The target is an ImmA/IrrE family metallo-endopeptidase from Flaviflexus, or possibly one domain of it. The site spanned several strands, their neighbouring loops and a small part of a helix.

Target sequence: MTESDLIAALEDAGVHVVFLPYPKPGSYWHAHQLIVIDARLSSRWQRCTLAHEAVHAWYGHEGPCAPETEAWVDERAAGLLVTEQAYARAEWLHGPDVHAIADELDVTPWVIEAFQRTLRRVA

The starting design was a 66-residue minibinder: RKKFKMDPKKFREDVLKEAKNMSPEDRRKFLEAFIRFVRKIAPEVDKDSPSPFRDLIRFLERLKNR

The predicted pose of the binder on its target:
């Protein structure tokens, strides 16, 4: 999904997105149905961070989450950003290099790491 | 109009908490973005009627201009 697609889906669900200078990459403010994304991140990091916060918004998460919940959120976000077909092609071209695959698919390395976890679970 | 029912007082508190950790330049941009956001979700603040969102915007404008 593109960043614009994510924003449109969130707005349709009543969740607003703002980009502004922010000390964290992003945050979901559950009390206000609002996602905040740091405007100083690269477009790639903004899109990936937005997908992460969108998962929190869709599941109604509030406040700090346990590490396993954050890992689960990363896996769901990776599913929004990466297809199995695109991943398989990138891995075929570049080998198992997370950074090379991330660059090929225009995502952050953490997205690829999360996607790989979902593939290992199905093995 | 059907909104997600933002509480202006709670929102003000959350914005203040975030803003206190920012440089003056970042804080100004941060507050400008939230003023635009409040006007988007509560367009009635641009009308001649009482609204707690109008008070919220006035507060954010004052804080921005410090």
């Amino acid at each position: 999904m593109t960043e614009s697609d994510l924003i449109a889906a969130l707005e349709d669900a009543g969740v607003h997105v703002v980009f502004l200078p922010y000390p964290k990459p992003g945050s979901y403010w559950h009390a206000h149905q609002l996602i905040v994304i740091d405007a100083r991140l690269s477009s790639r990091w903004q899109r990936c961070t937005l997908a992460h916060e969108a998962v929190h918004a869709w599941y109604g998460h509030e406040g700090p989450c346990a590490p396993e919940t954050e890992a689960w959120v990363d896996e769901r976000a990776a599913g929004l950003l990466v297809t199995e077909q695109a991943y398989a092609r990138a891995e075929w071209l570049h080998g198992p290099d997370v950074h090379a695959i991330a660059d090929e698919l225009d995502v952050t390395p953490w997205v690829i790491e999360a996607f790989q976890r979902t593939l290992r679970r199905v093995a | 109009r059907k909104k997600f029912k933002m509480d202006p007082k709670k929102f003000r508190e959350d914005v203040l908490k975030e803003a206190k950790n920012m440089s003056p330049e970042d804080r100004r941009k941060f507050l400008e973005a939230f003023i635009r956001f409040v006007r988007k979700i509560a367009p009635e603040v641009d009308k001649d009627s009482p609204s707690p969102f109008r008070d919220l915007i006035r507060f954010l404008e004052r804080l921005k201009n410090r």

Binder helix 1 lay against target Y22, W29 and H32, while helix 2 crossed target H16, V18, L20 and L34, with salt bridges to target E11 and R40. Every structure and outcome here was computed, and none was measured. Mutations always refer to the binder, and each variant was compared with the parent, the best design up to that point.

E18R reversed the charge of a helix 1 glutamate that packed on target Y22 and W29. Relative to the parent, it was predicted to be detrimental to binding. The variant could not be placed reliably on the target, so its contacts were unknown. A longer, positive side chain may have been hard to accommodate beside these rings. The starting design remained the parent.

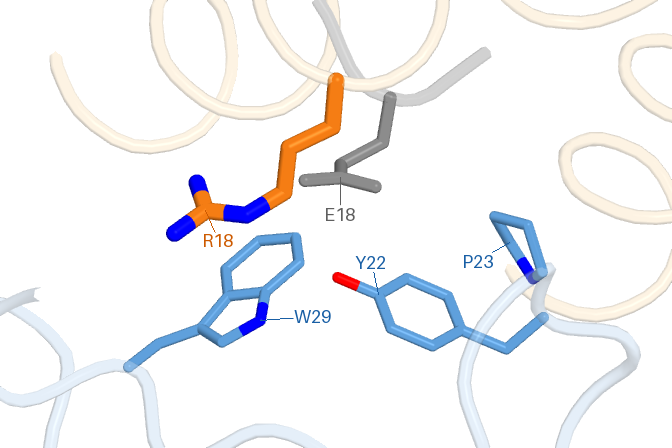
E18R near target Y22, P23 and W29, with the old side chain in gray, the new one in orange and target residues in blue. The close-ups each come from a single predicted structure, whose polar contacts are dashed; a bond that most other predictions lack is treated as absent in the text.

D14I replaced a helix 1 aspartate that lay against target W29 and hydrogen-bonded to target H32. In the modelled complex this was an affinity-reducing change, and it was dropped. No dependable pose emerged, but isoleucine cannot form a side-chain hydrogen bond, which probably mattered here.

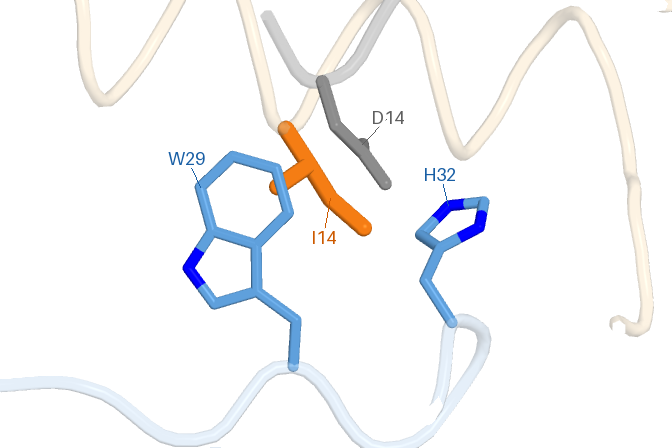
D14I with target W29 and H32.

E18W/F37Y altered the glutamate beside target Y22 and W29, along with a helix 2 phenylalanine that rested on target H16, V18 and L34. All told, the variant was expected to bind more weakly and was not kept. Its position on the target was uncertain. Either the bulky tryptophan or the added hydroxyl in a largely nonpolar patch could have been responsible.

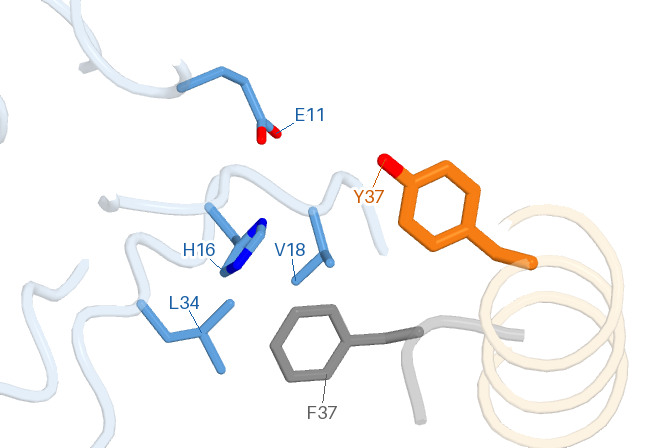
F37Y laid onto the parent's pose, with target E11, H16, V18 and L34.

K29A shortened a helix 2 lysine that touched target P21. The predicted consequence was strengthened binding, and the variant became the parent. Alanine still reached P21, so the contacts did not explain the gain. Alanine's preference for helices, or the removal of a positive charge in the vicinity of target R40, may have helped.

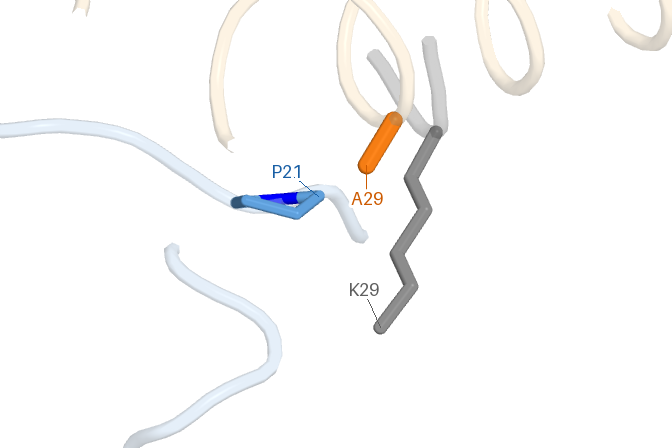
K29A with target P21.

A33M enlarged a helix 2 alanine that sat against target L20. It was computed to be strongly detrimental to binding and was discarded. The model gave no trustworthy pose. The helix probably passed so close to L20 that a methyl group fitted and a long side chain did not.

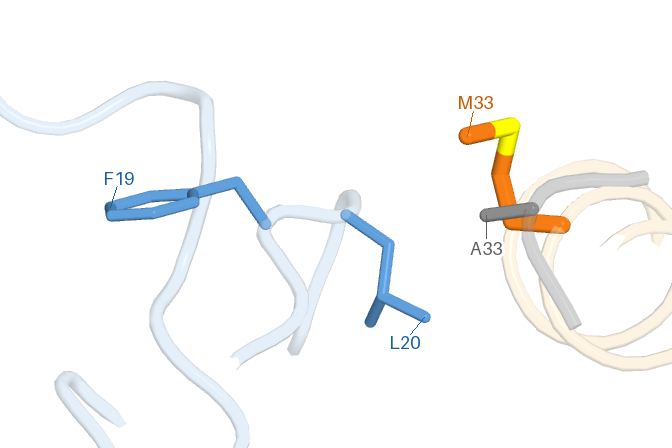
A33M with target F19 and L20.

F4Y/F11T changed a loop phenylalanine, which in this parent lay on target H16, and a helix 1 phenylalanine packed against target W29 and H32. The pair was predicted to reduce affinity, so the parent stood. Binder Y4 kept the H16 contact, whereas T11 lost W29 and only grazed H32. The missing ring at position 11 was the likelier cause, although neither mutation was tested alone.

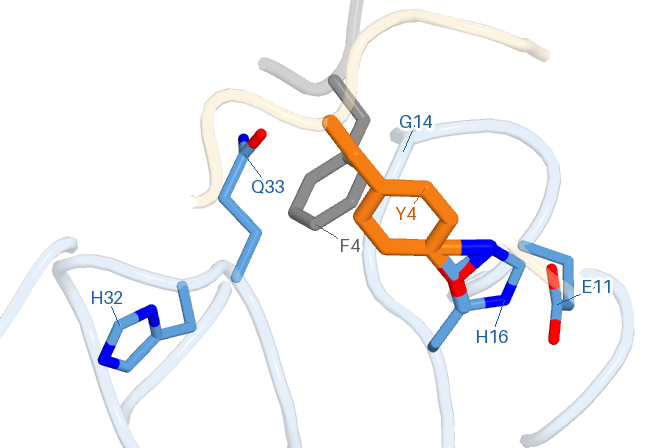
F4Y with target E11, G14, H16, H32 and Q33.

F30D/A33L replaced two helix 2 residues, the phenylalanine covering target L20 and Y22 and the alanine against L20. Overall, the variant was expected to bind far more weakly and was set aside. No reliable pose was found. A charge on a hydrophobic surface and extra bulk at position 33 were both plausible causes.

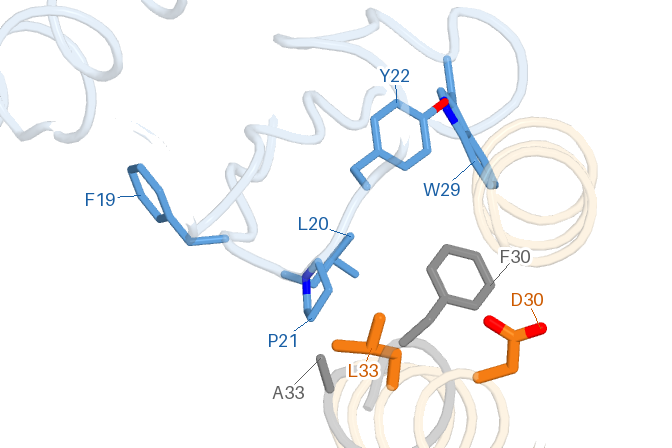
F30D/A33L laid onto the parent's pose, with target F19, L20, P21, Y22 and W29.

M22L exchanged a methionine in the loop between helices 1 and 2, where it touched target Y22 and P23. The computed result was stronger binding, and the mutation was carried forward. Leucine contacted only P23, but binder D26 gained packing on target P21, and binder K40 regained the salt bridge to target E11 seen at the start. The less flexible leucine may have helped seat helix 2.

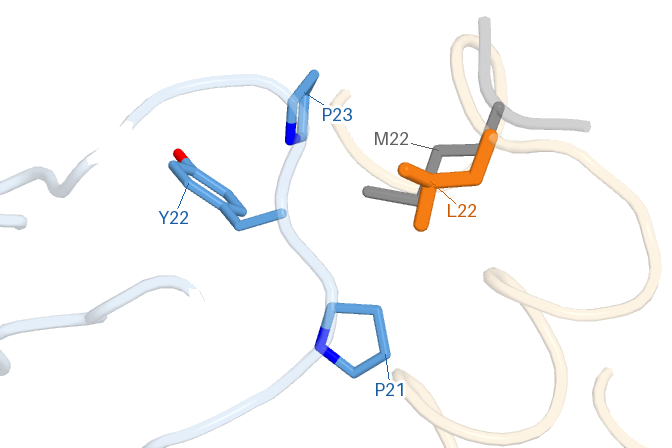
M22L with target P21, Y22 and P23.

M6F/K10L changed a loop methionine that brushed target H32 and a helix 1 lysine that packed on it. The pair was predicted to be beneficial for binding and gave the new parent. Binder F6 remained marginal, L10 packed on H32, and F4 picked up target A31. More hydrophobic surroundings may have suited the histidine ring, but the credit could not be assigned to either mutation.

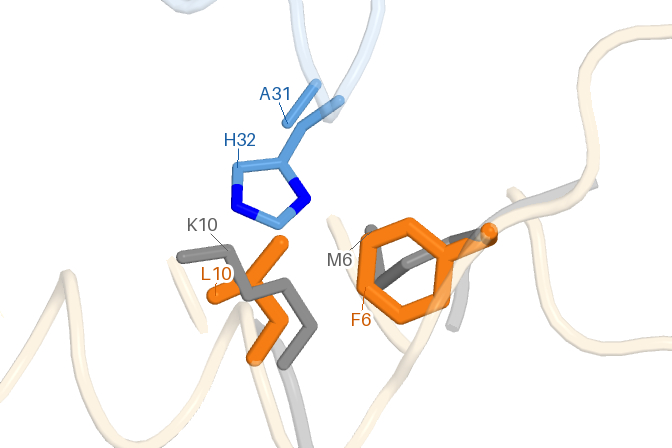
M6F/K10L with target A31 and H32.

D14E added one methylene to the aspartate that touched target W29 and hydrogen-bonded to target H32. In the model this sharply reduced affinity, and it was not retained. Glutamate kept the W29 contact but lost the hydrogen bond. Binder F4 also left target A31, and new packing of binder F6 on H32 and binder L22 on target Y22 did not compensate. Taken with D14I, this suggested that the position needed a hydrogen-bonding group at just the reach of aspartate.

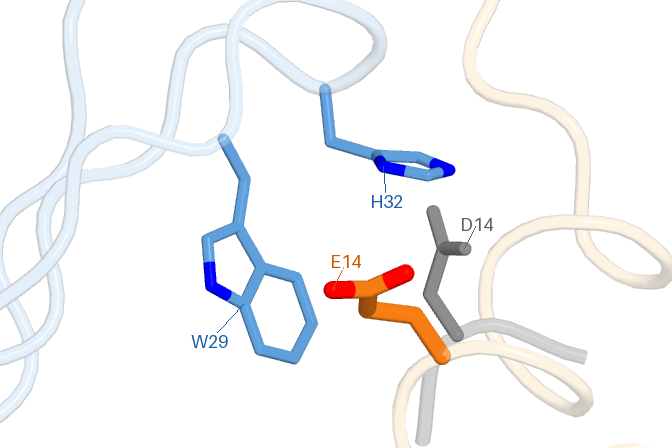
D14E with target W29 and H32.

F34Y added a hydroxyl to a helix 2 ring that contacted target L20, W29, L34 and V36. On balance, the variant was predicted to bind much more weakly, leaving the parent unchanged. Tyrosine lost target L34, and binder V15 came away from target W29. This nonpolar patch probably offered the hydroxyl neither room nor a partner.

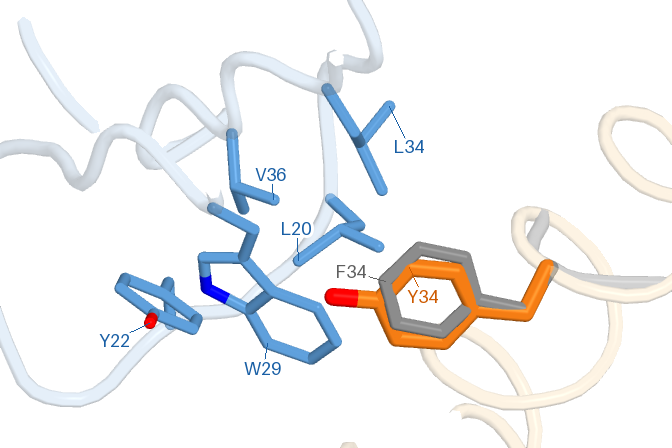
F34Y with target L20, Y22, W29, L34 and V36.

F4S/A29W shrank the loop residue then lying on target A31, H32 and Q33 and enlarged the alanine on target P21. The expected consequence was roughly preserved binding, and the parent was kept. Serine only skimmed target H30, A31 and Q33, the new tryptophan reached target P21, A39 and R40, and binder V15 lost target W29. Both positions may have been tolerant, or a loss and a gain may have cancelled.

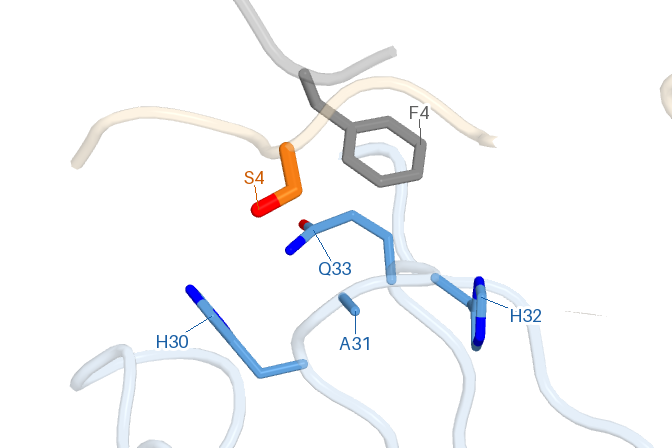
F4S with target H30, A31, H32 and Q33.

F4H put a smaller, polar ring in place of the same phenylalanine on target A31, H32 and Q33. It was predicted to be about neutral for binding and was not adopted. Histidine packed on target H30 and Q33 instead. The shifting contacts of position 4 suggested an adaptable loop with little need for one particular side chain.

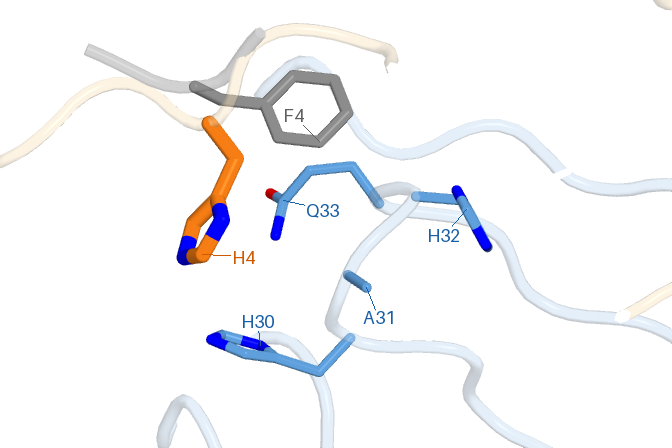
F4H with target H30, A31, H32 and Q33.

N21Q/F34L changed a helix 1 asparagine with no lasting target contact and the phenylalanine on target L20, W29, L34 and V36. Together they were computed to enhance affinity, and the variant became the parent. Binder Q21 just brushed target P23, the new leucine packed only on target L20, and binder D14 and V15 lost their packing on target W29. These reduced contacts did not account for the gain. A smaller nonpolar residue at position 34 may have let the helices settle better, consistent with F34Y, but N21Q could also have contributed.

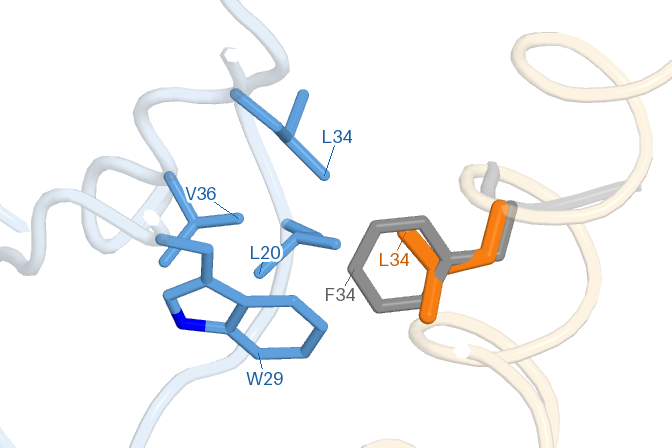
F34L with target L20, W29, L34 and V36.

L10V/F30Y altered the leucine on target H32 and the phenylalanine on target L20 and Y22. All told, the variant was expected to bind more weakly and was dropped. Both new residues kept the same partners, so the contacts offered no explanation. Valine's lower helix propensity or partial burial of the tyrosine hydroxyl might have been the cost.

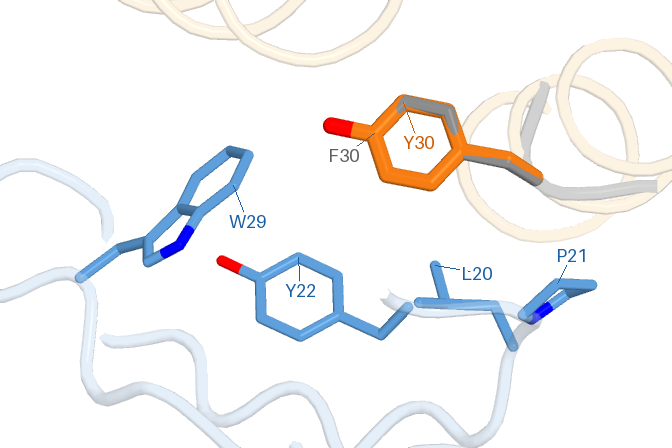
F30Y with target L20, P21, Y22 and W29.

F37T replaced the ring spanning target H16, V18 and L34 with a small polar side chain. The predicted consequence was greatly weakened binding, and the parent stayed. The variant had no dependable pose. Threonine was presumably too small and too polar to cover these strand residues.

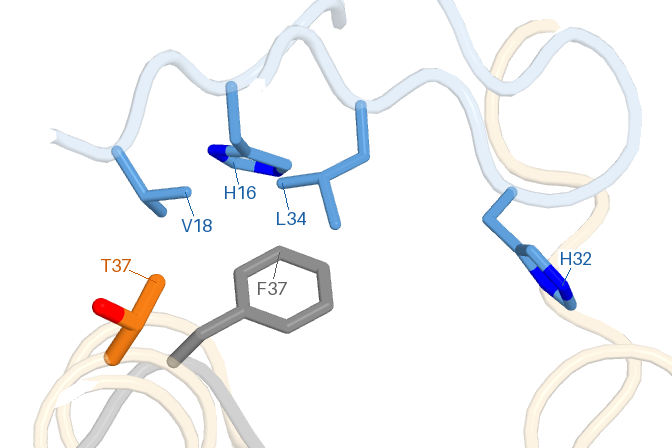
F37T with target H16, V18, H32 and L34.

E18A truncated the glutamate that packed on target Y22 and W29 and, in this parent, hydrogen-bonded to Y22. It was modelled as roughly neutral for binding and was not carried forward. Alanine made only glancing contact with target Y22 and P23, but binder D14 and V15 returned to W29 and binder Q21 packed on P23. The glutamate therefore seemed dispensable, and E18R more likely suffered from what it added than from what it removed.

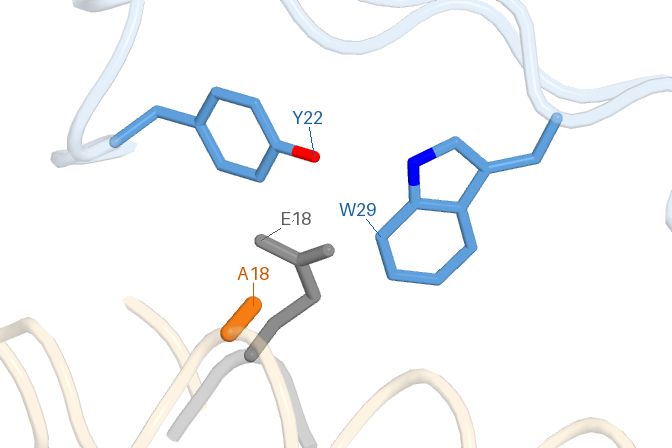
E18A with target Y22 and W29.

D7S/A33L changed a loop aspartate at the fringe of target H32 and the alanine against target L20. The pair was predicted to cut affinity severely and was discarded. Serine stayed peripheral and leucine still touched L20. Binder E18 lost its hydrogen bond to target Y22, while binder Q21 and L22 gained packing on target P23 and Y22, respectively. Given A33M, crowding at position 33 that shifted the binder was the likelier cause.

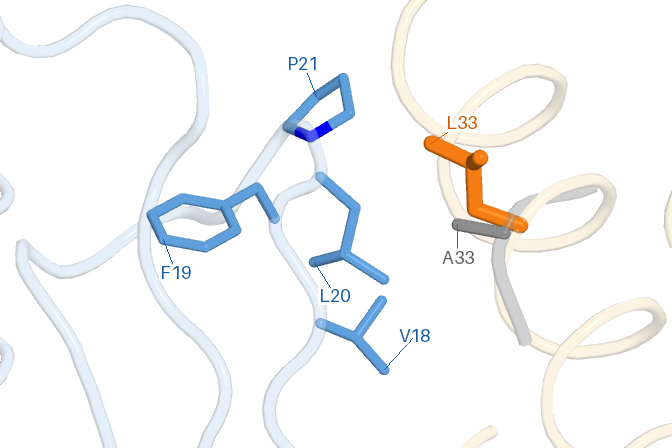
A33L with target V18, F19, L20 and P21.

F30L/A33F removed the ring that lay on target L20 and Y22 and placed one at the alanine facing L20. Overall, the variant was expected to bind far more weakly and was not kept. Its pose could not be established. The result matched the other enlargements at position 33, though losing binder F30 may have added to it.

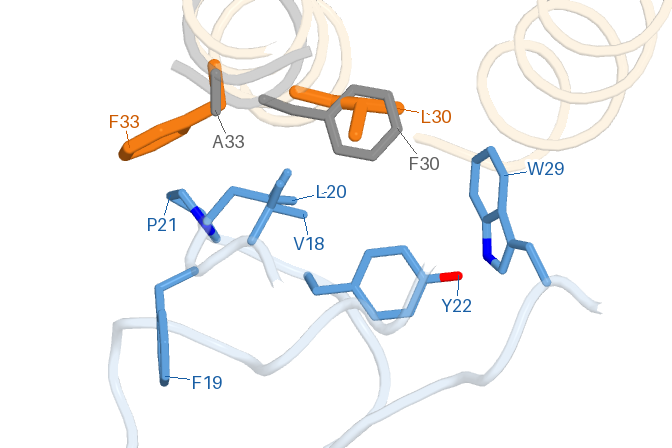
F30L/A33F with target V18, F19, L20, P21, Y22 and W29.

The best design overall was M6F/K10L/N21Q/M22L/K29A/F34L. It was predicted to bind far better than the starting design, and its interface was modelled with confidence.

Final sequence: RKKFKFDPKLFREDVLKEAKQLSPEDRRAFLEALIRFVRKIAPEVDKDSPSPFRDLIRFLERLKNR

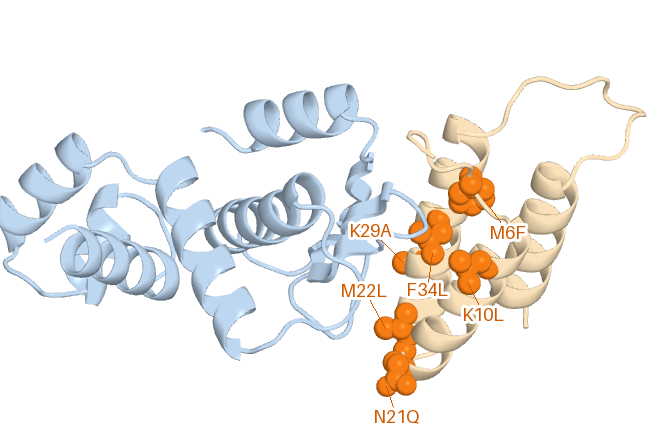
The final complex, with the target in pale blue, the binder in pale orange and the side chains that differ from the start as orange spheres.

The predictions favored a closely fitted nonpolar face on helix 2: F37 over target H16, V18 and L34, and a small A33 against target L20, flanked by F30 and a nonpolar residue at position 34. On helix 1 they favored D14 for its hydrogen bond to target H32, with L10 beside that histidine and F11 against both it and target W29. Support for L10, F11, F30 and leucine at position 34 came only from paired mutations. At the edges, leucine was preferred to methionine at position 22 and alanine to lysine at 29, while position 4 accepted histidine and position 18 accepted alanine. Binder D26 and K40 formed salt bridges to target R40 and E11 but were never varied. The changes to avoid, according to the predictions, were added bulk at 33, a hydroxyl on the ring at 34, a small polar residue at 37, arginine at 18, and anything that broke the hydrogen bond from 14, even a swap to glutamate.